The target is cytochrome C55X NirC, from Methylomonas.

Target sequence: MRLAWVLGVFCFGVCADEPGAARQQELENMLKHDCGSCHGLPPKGGLGPSLMPDALAGKNDALLFDAIRNGRAGTAMPSWRPFLNDAEIRWMVGRLRQR

Starting binder: MEYFKKLSKEDKLRALYDLKEHVEYHKENQLKFPYEAKYLFGALVFNEPFNKKVDEKVEKIIKKLSFEELIEILENKIEELIEEVKNQ

Modelled complex:
């Protein structure tokens, strides 16, 4: 029966929309040299709030995604859309929680 | 600057030295204004809530500055803040 081989189909059309390795390196540099200007290195806070995992624990991924993508009106946190697509922003949100 | 004001003296100094290193990175590795320069200028120089009026004012000023002039202003302001915090 071919049903047992259907389980092998779970080699997952999970098309990782993750950035490739070279782009991930660029995003790490961006976290360090662009985001770090306001959030610090490590990002314990500075001109902007802390981005350490404990500071982010009460904030869901959608809220963090929106802040990076669209910025925060009335603050110095700009929209980062000129430099980041949605998959890259999701990747960065995950990276911030792991740091 | 609201978040900065709430930091401990130690954390304020760390943040300012991190920012100094960041400015040095762009001075050495970039030949043009980094994207966040407008927001840093507004936050450090105007010390006001960043809104449309502040944004437009900062934009007008930054358009008149060379890269070297912007870097010098930021460096000087960061050093001023470091000295202020040391004296807290």
């Amino acid at each position: 029966m071919r049903l047992a081989w259907v389980l092998g189909v779970f080699c997952f059309g999970v098309c990782a929309d993750e950035p490739g390795a070279a782009r991930q390196q660029e995003l790490e540099n961006m976290l360090k040299h662009d985001c770090g200007s306001c959030h610090g290195l490590p990002p314990k806070g500075g001109l902007g709030p802390s981005l350490m995992p404990d500071a982010l624990a009460g904030k869901n991924d959608a809220l963090l995604f929106d802040a990076i993508r669209n910025g925060r009106a009335g603050t110095a946190m700009p929209s980062w859309r000129p430099f980041l697509n949605d998959a890259e922003i999701r990747w960065m949100v995950g990276r911030l929680r792991q740091r | 600057m609201e978040y900065f004001k709430k930091l401990s003296k130690e954390d304020k100094l760390r943040a300012l030295y991190d920012l100094k290193e960041h400015v040095e990175y762009h001075k050495e590795n970039q030949l043009k204004f980094p994207y966040e320069a407008k927001y840093l200028f507004g936050a450090l120089v105007f010390n006001e809530p960043f809104n449309k009026k502040v944004d437009e004012k900062v934009e007008k000023i930054i358009k008149k500055l060379s890269f070297e002039e912007l870097i010098e202003i930021l460096e000087n302001k960061i050093e001023e803040l470091i000295e202020e915090v040391k004296n807290q």

All structures and binding outcomes here were predicted by computation, not measured.

## Variant 1: the second helix

With Tyr39→Phe, Leu40→Ala, Ala43→Ser and Leu44→Glu on the binder, predicted affinity fell sharply relative to the starting design. Tyr39 had rested against the target's Ala76 and Pro78, Leu40 against its Ser37, and Leu44 against its Leu47, which Ala43 also grazed. The variant could not be placed reliably on the target. Shrinking one leucine and replacing another with a charge plausibly weakened a nonpolar face.

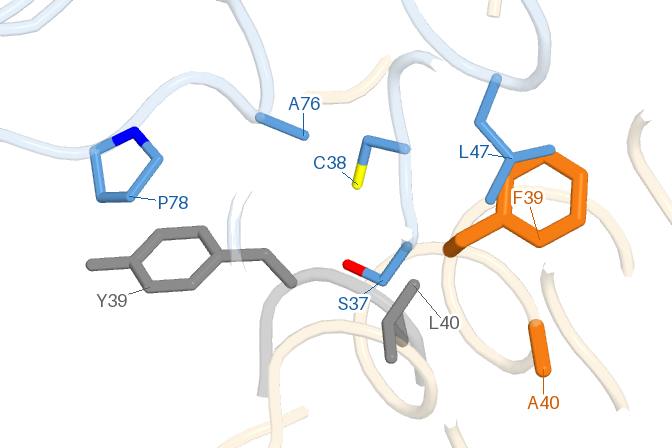
Tyr39→Phe and Leu40→Ala on the earlier pose near target Ser37, Ala76 and Pro78, with old side chains gray, new ones orange and target residues blue. Each close-up shows one of several predicted models, with close polar atoms joined by dashes; the discussion ignores those that don't recur across predictions.

## Variant 2: across two helices and a loop

Arg14→Asn, Tyr39→Leu, Leu44→Val and Phe50→His gave a far worse prediction than the starting design, still the current lead. Arg14 had hydrogen-bonded to the backbone of target Gly45, and Phe50 had covered target Thr75 and Ala76. No dependable pose emerged. All four replacements were smaller, so lost reach may have contributed.

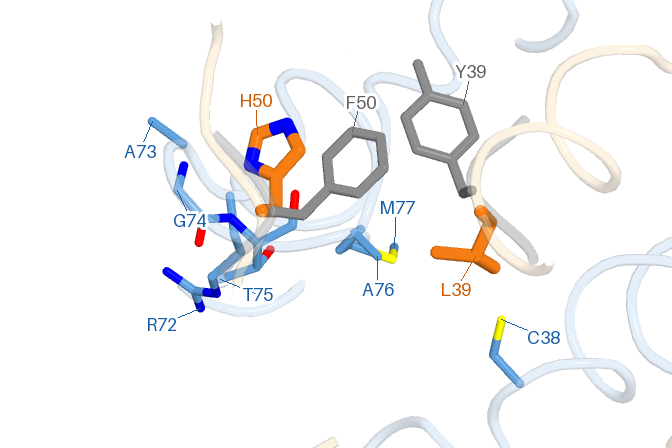
Phe50→His and Tyr39→Leu on the earlier pose, near target Thr75 and Ala76.

## Variant 3: positions 35, 36, 54 and 87

Tyr35→Leu, Glu36→Met, Val54→Ser and Asn87→Lys appeared to impair predicted binding. Tyr35 had nestled among the target's Pro78, Trp80 and Phe83, while Glu36 had sat near the like charge of target Asp34. The other two positions had no lasting contact. Methionine removed the acid, but the pose was too uncertain to show why the combination fell short.

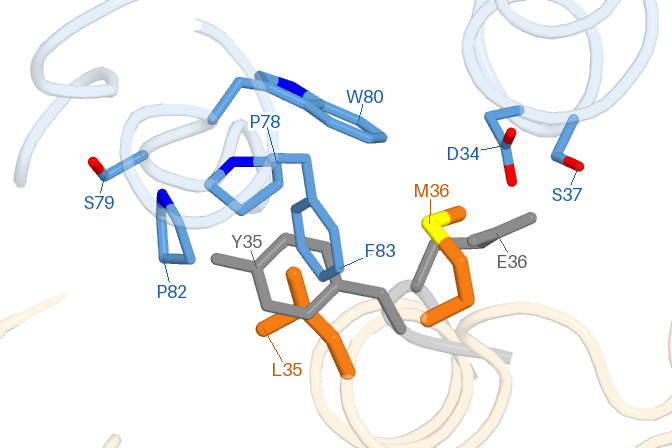
Tyr35→Leu and Glu36→Met beside target Asp34, Pro78, Trp80 and Phe83.

## Variant 4: rearranging the aromatics

Tyr25→Trp, Glu36→Phe, Tyr39→Ile and Phe50→Met lowered predicted affinity. Tyr25 had leaned on target His33, while Tyr39 and Phe50 had flanked target Ala76. Again the binder's placement was unclear. Every replacement for Tyr39 so far had lacked its hydroxyl and belonged to a losing variant, though always alongside other edits.

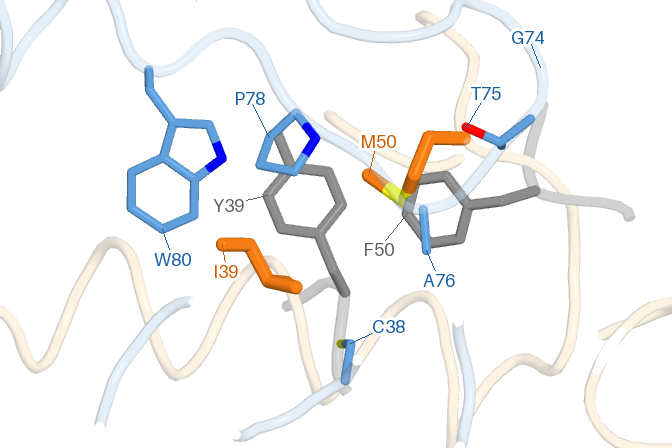
Phe50→Met and Tyr39→Ile near target Thr75, Ala76 and Pro78.

## Variant 5: positions 25 and 44

Against the current lead, Tyr25→Asn with Leu44→Tyr was predicted to bind worse. Asparagine offered less surface than the ring that had met target His33, and tyrosine was bulkier than the leucine beside target Leu47. Either could have spoiled the fit, but there was no trustworthy pose to check.

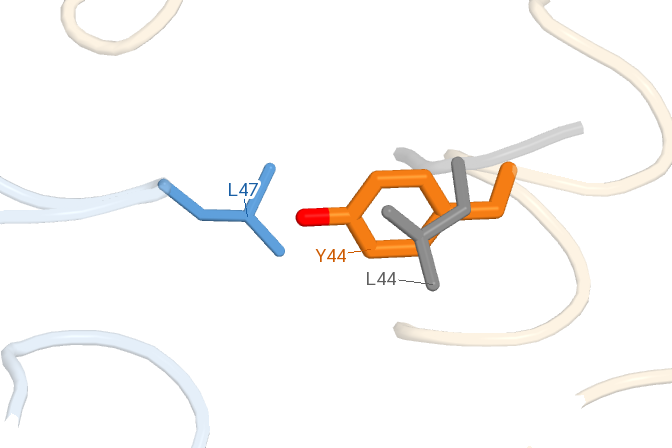
Leu44→Tyr next to target Leu47.

## Variant 6: positions 22, 35, 36 and 44

His22→Ser, Tyr35→Glu, Glu36→Arg and Leu44→Ile appeared to improve predicted binding greatly, and this variant became the current lead. Where Glu36 had faced target Asp34 with the same charge, Arg36 formed a salt bridge with it and lay against target Met30, Trp80 and Phe83. Arginine suits such a site because its charged tip sits on a long, partly nonpolar stem.

Ser22 kept the histidine's hydrogen bond to the backbone of target His33 and added one to target Ser37. The binder also shifted, with Ile44 now meeting target Cys38 instead of Leu47. Glu35 only brushed target Phe83, so the old tyrosine's contacts were evidently dispensable in this pose. Turning repulsion into attraction is an appealing explanation, but no edit was tested alone.

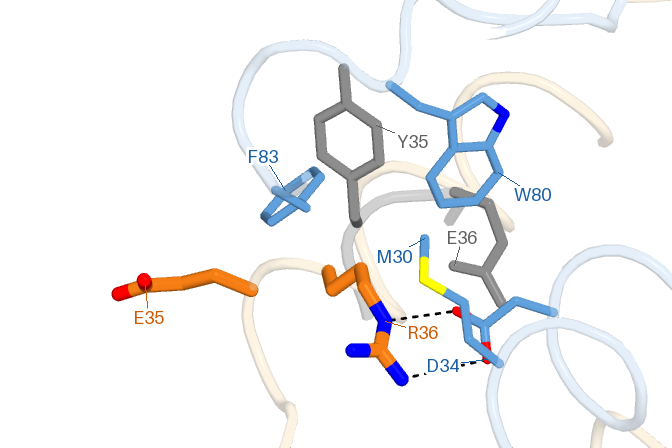
Glu36→Arg and Tyr35→Glu near target Met30, Asp34, Trp80 and Phe83, with the old binder laid onto the new pose.

## Variant 7: positions 22, 26, 40 and 57

Predicted affinity dropped steeply with Ser22→Ala, His26→Trp, Leu40→Ile and Lys57→Glu. Ala22 could not make the serine's hydrogen bonds to target His33 and Ser37. Trp26 preserved the histidine's bonds to the target's His33 backbone and Asp34, but the binder moved, and position 40 traded target Asp34 and Trp80 for Ser37 and Cys38. Position 57 stayed off the interface. The larger ring at 26 may have forced the shift.

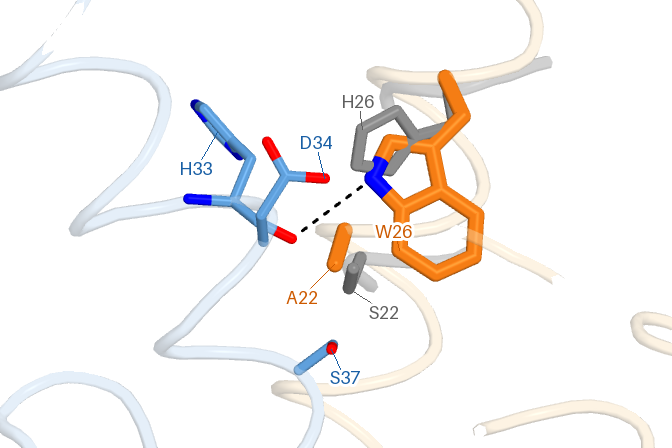
Ser22→Ala and His26→Trp beside target His33, Asp34 and Ser37.

## Variant 8: positions 7, 14, 35 and 47

Leu7→Ile, Arg14→His, Glu35→Ile and Asn47→Lys came out far below the current lead in the predictions. His14 lacked the arginine's hydrogen bond to the backbone of target Gly45, and Lys47 gave up the asparagine's hold on target Thr75 and Ala76. Position 7 still just skimmed target Gly46. Ile35 made fuller contact with target Phe83, but that apparently could not offset the losses as the pose shifted.

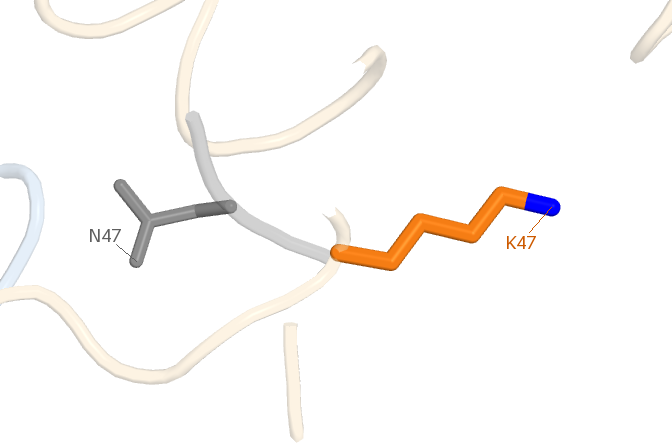
Asn47→Lys, with the old binder laid onto the new pose and no target residue close enough to draw.

## Variant 9: positions 22, 26 and 36

Ser22→Ala, His26→Tyr and Arg36→Gly appeared to damage predicted binding severely. The original residues had bonded with the target's His33, Asp34 and Ser37, and the variant had no credible pose. Alanine lacks a hydroxyl, and glycine both rules out a salt bridge and tends to destabilize helices, so this polar cluster probably came apart.

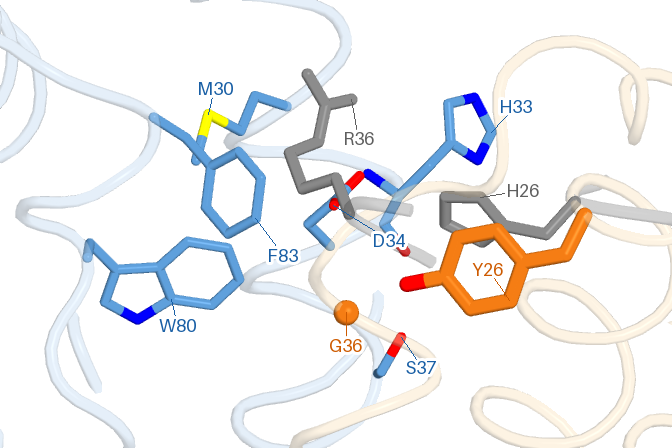
Arg36→Gly and His26→Tyr on the earlier pose, near target Met30, His33 and Asp34.

## Variant 10: positions 4 and 18

With Phe4→Leu and Asp18→Glu, computed affinity decreased substantially. Glu18 still touched target Gly40 and Leu41 but lost the aspartate's hydrogen bond to the Leu41 backbone. In a shifted pose, position 4 left target Leu47 and made a backbone hydrogen bond with target Gly46, while binder Tyr3 and Ala15 lost contact with that glycine. Glutamate carries the same charge as aspartate, so its extra length may have been the problem.

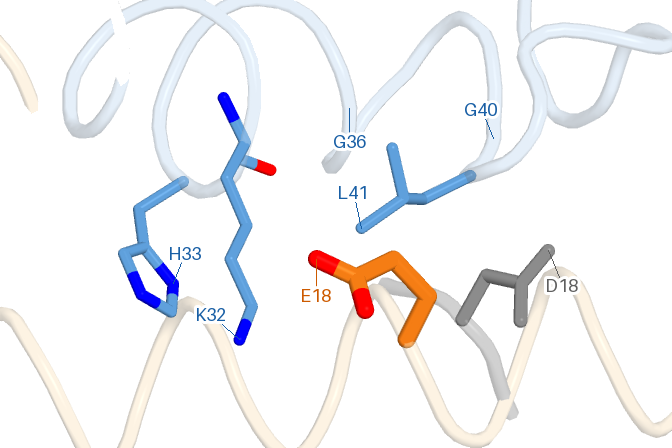
Asp18→Glu beside target Gly40 and Leu41.

## Variant 11: positions 33, 37 and 40

Phe33→Tyr, Ala37→Gly and Leu40→Ile gave a better prediction than the current lead, and all three were carried forward. Ile40 kept the leucine's contact with target Trp80 and exchanged target Asp34 for Pro78, a more natural neighbor for a hydrocarbon side chain. Tyr33 newly grazed target Asn29, and position 37 remained out of contact. Nearby, Arg36 left target Trp80 and gained a hydrogen bond to Asn29. Leu40→Ile had also appeared in the much weaker variant 7, so its effect could not be separated from its companions.

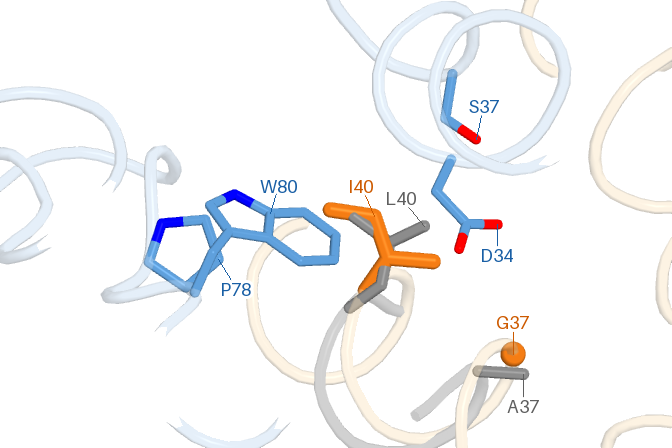
Leu40→Ile and Ala37→Gly near target Asp34, Pro78 and Trp80.

## Variant 12: positions 3 and 26

Tyr3→Glu with His26→Tyr appeared to weaken predicted binding considerably. Glu3 stayed against target Gly48 and Pro49, but put a charge where a flat ring had complemented the proline. Tyr26 still bonded to target Asp34 yet lost the histidine's bond to the His33 backbone. Either change could have been costly.

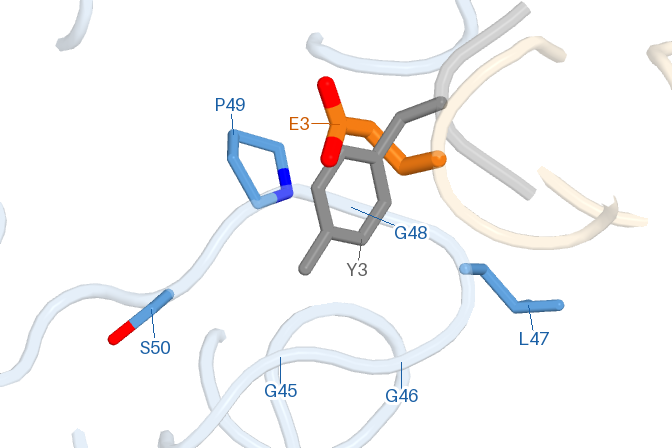
Tyr3→Glu near target Gly46, Gly48 and Pro49.

## Variant 13: positions 18, 25, 36 and 40

Asp18→Glu, Tyr25→Met, Arg36→Ile and Ile40→Val brought a large decrease in predicted affinity. Glu18 again missed the backbone of target Leu41. Met25 stayed against target His33 without the tyrosine's hydrogen bond to Asn29. Ile36 touched target Asp34, Trp80 and Phe83 but supplied neither the salt bridge nor the arginine's bond to Asn29, and the shorter Val40 no longer reached target Pro78. Nonpolar contact seemed a poor substitute for the missing polar bonds.

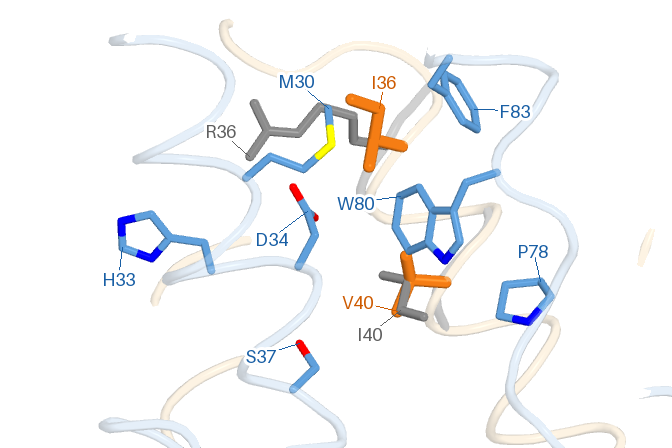
Arg36→Ile and Ile40→Val near target Asp34, Pro78, Trp80 and Phe83.

## Variant 14: positions 20, 26, 36 and 58

Relative to the current lead, Lys20→Gln, His26→Tyr, Arg36→Pro and Val58→Ile were predicted to bind far worse. Positions 20 and 58 lay away from the target, and Tyr26 this time retained the bonds to target His33 and Asp34. Pro36 merely touched Asp34, without the salt bridge. The binder shifted, and its Tyr39 lost target Pro82 and a hydrogen bond to the Ser79 backbone. Proline may also have distorted the second helix.

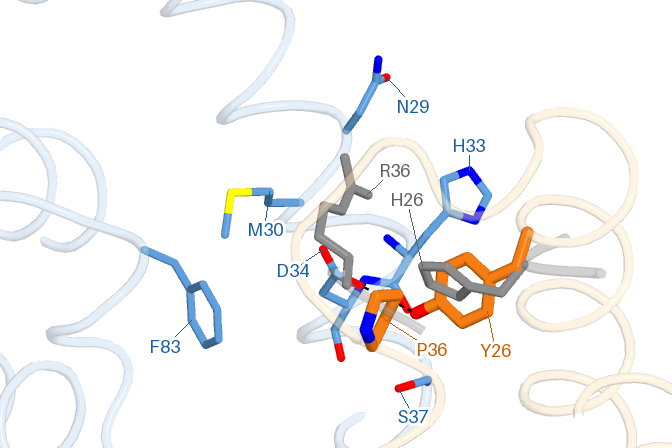
Arg36→Pro and His26→Tyr near target Asn29, His33 and Asp34.

## Variant 15: positions 21 and 49

Glu21→His and Pro49→Leu appeared to impair predicted binding heavily. Glu21 had lain against target Leu41 and Pro49 against target Leu47, and neither replacement maintained contact. Binder Ala43 also parted from target Pro78. Proline restricts the backbone, so it may have been holding its loop in a useful shape.

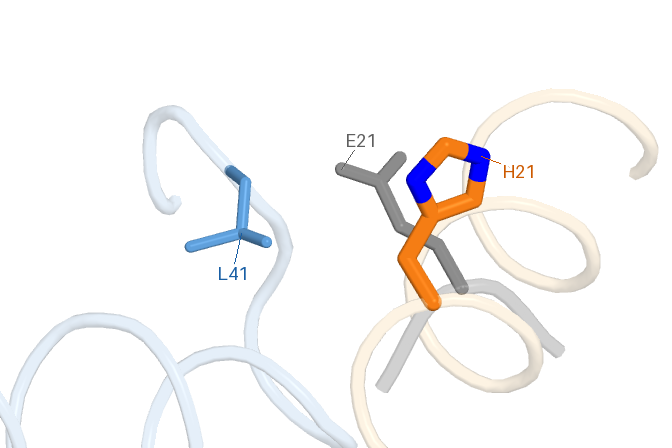
Glu21→His beside target Leu41.

## Variant 16: positions 46 and 63

Phe46→Lys and Lys63→Glu raised predicted affinity, making this variant the current lead. Neither position had steady contact with the target before or after. Binder Tyr3 regained target Gly45, while Ser22 lost its hydrogen bond to target Ser37, which showed that this bond was not required. These small changes did not explain the gain.

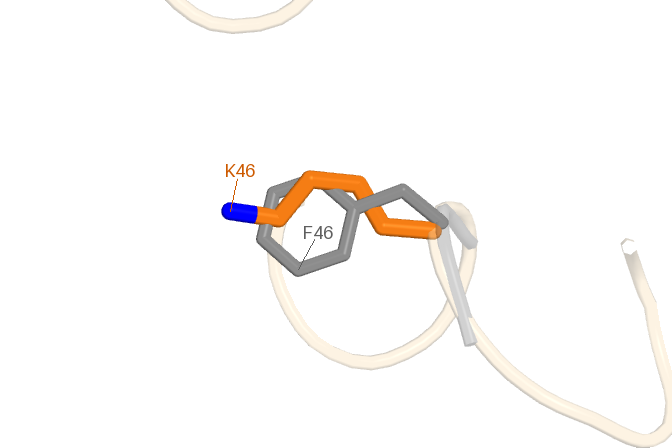
Phe46→Lys, with no target residue close enough to draw.

## Variant 17: positions 4 and 19

Phe4→Val with Leu19→Ile was predicted to be worse than the current lead. Val4 still reached target Leu47, but Ile19 only skimmed target Ser37, where leucine had sat snugly. Binder Tyr3 lost target Gly45 and Gly46, as it had with Phe4→Leu, hinting that the phenylalanine helped position its neighbor.

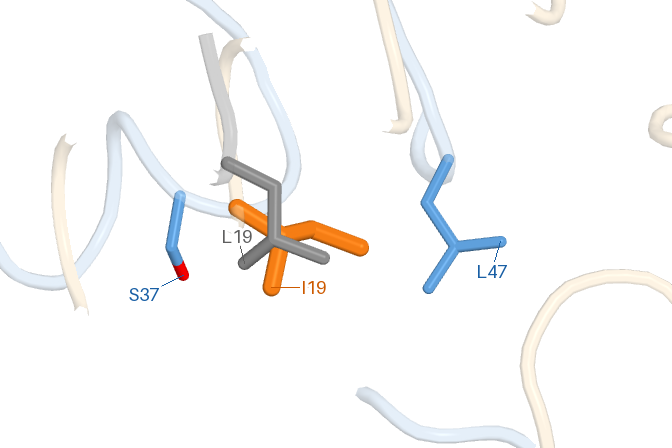
Leu19→Ile near target Ser37 and Leu47.

## Variant 18: positions 16, 25, 41 and 49

Leu16→Glu, Tyr25→Asp, Phe41→Gln and Pro49→Arg appeared to reduce predicted binding drastically, and left the pose unresolved. Tyr25 had engaged target Asn29 and His33, and Pro49 target Leu47. Leu16 and Phe41 had only lightly touched the target, so making them polar may have harmed the binder's own packing.

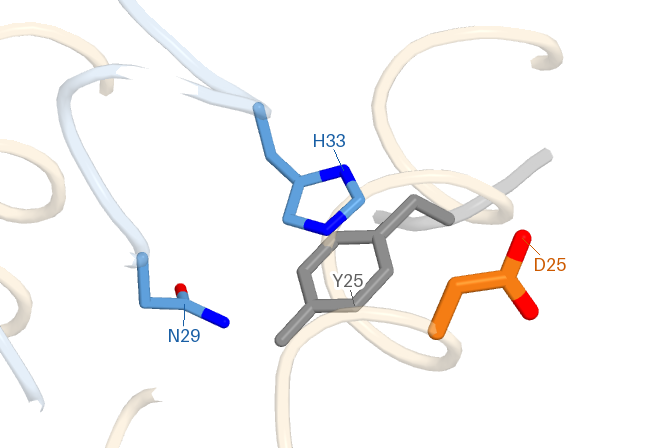
Tyr25→Asp on the earlier pose, near target Asn29 and His33.

## What the target wants

The best design was variant 16, which combined its own edits with those of variants 6 and 11. It was predicted to bind far better than the starting design, with a confidently modelled interface.

Final binder: MEYFKKLSKEDKLRALYDLKESVEYHKENQLKYPERGKYIFGAIVKNEPFNKKVDEKVEKIIEKLSFEELIEILENKIEELIEEVKNQ

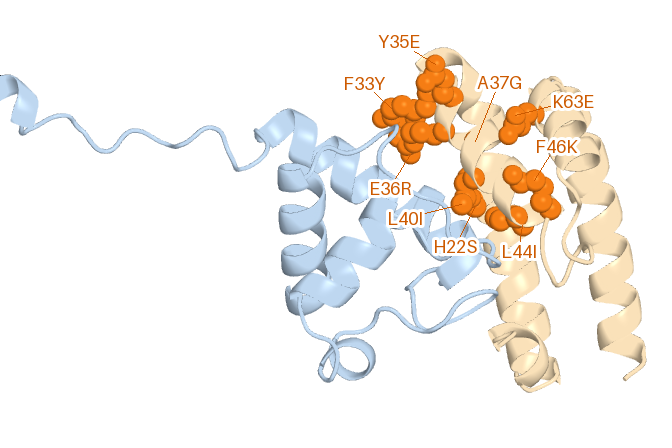
The final complex, with the target pale blue, the binder pale orange and side chains that differ from the start as orange spheres.

Since edits always came in groups, the preferences at individual positions are inferences. Around the target's Asn29, His33 and Asp34, the predictions favored well-placed polar groups on the binder: a long, positive Arg36 for the salt bridge, a small hydroxyl at Ser22, and hydrogen-bonding rings at Tyr25 and His26. At target Leu41, they favored the short Asp18, which reached the backbone, with Glu21 alongside.

Elsewhere they favored close, largely nonpolar contact. Binder Tyr39, Ile40 and Ala43 covered the target patch formed by Pro78, Trp80, Pro82 and Phe83, with Tyr39 also bonding to the Ser79 backbone. Ile44 met target Cys38, Leu19 met Ser37, and Asn47 met Thr75 and Ala76. The aromatic Tyr3 and Phe4, together with Ala15 and Pro49, held the target's glycine-rich loop around Leu47.

The predictions argued against an acid facing target Asp34, removing Arg36, larger rings at position 26, a longer acid at 18, smaller side chains at 4 or 40, and replacing Tyr25 or Pro49. Even conservative swaps deserve caution where a hydrogen bond depends on a side chain's exact reach.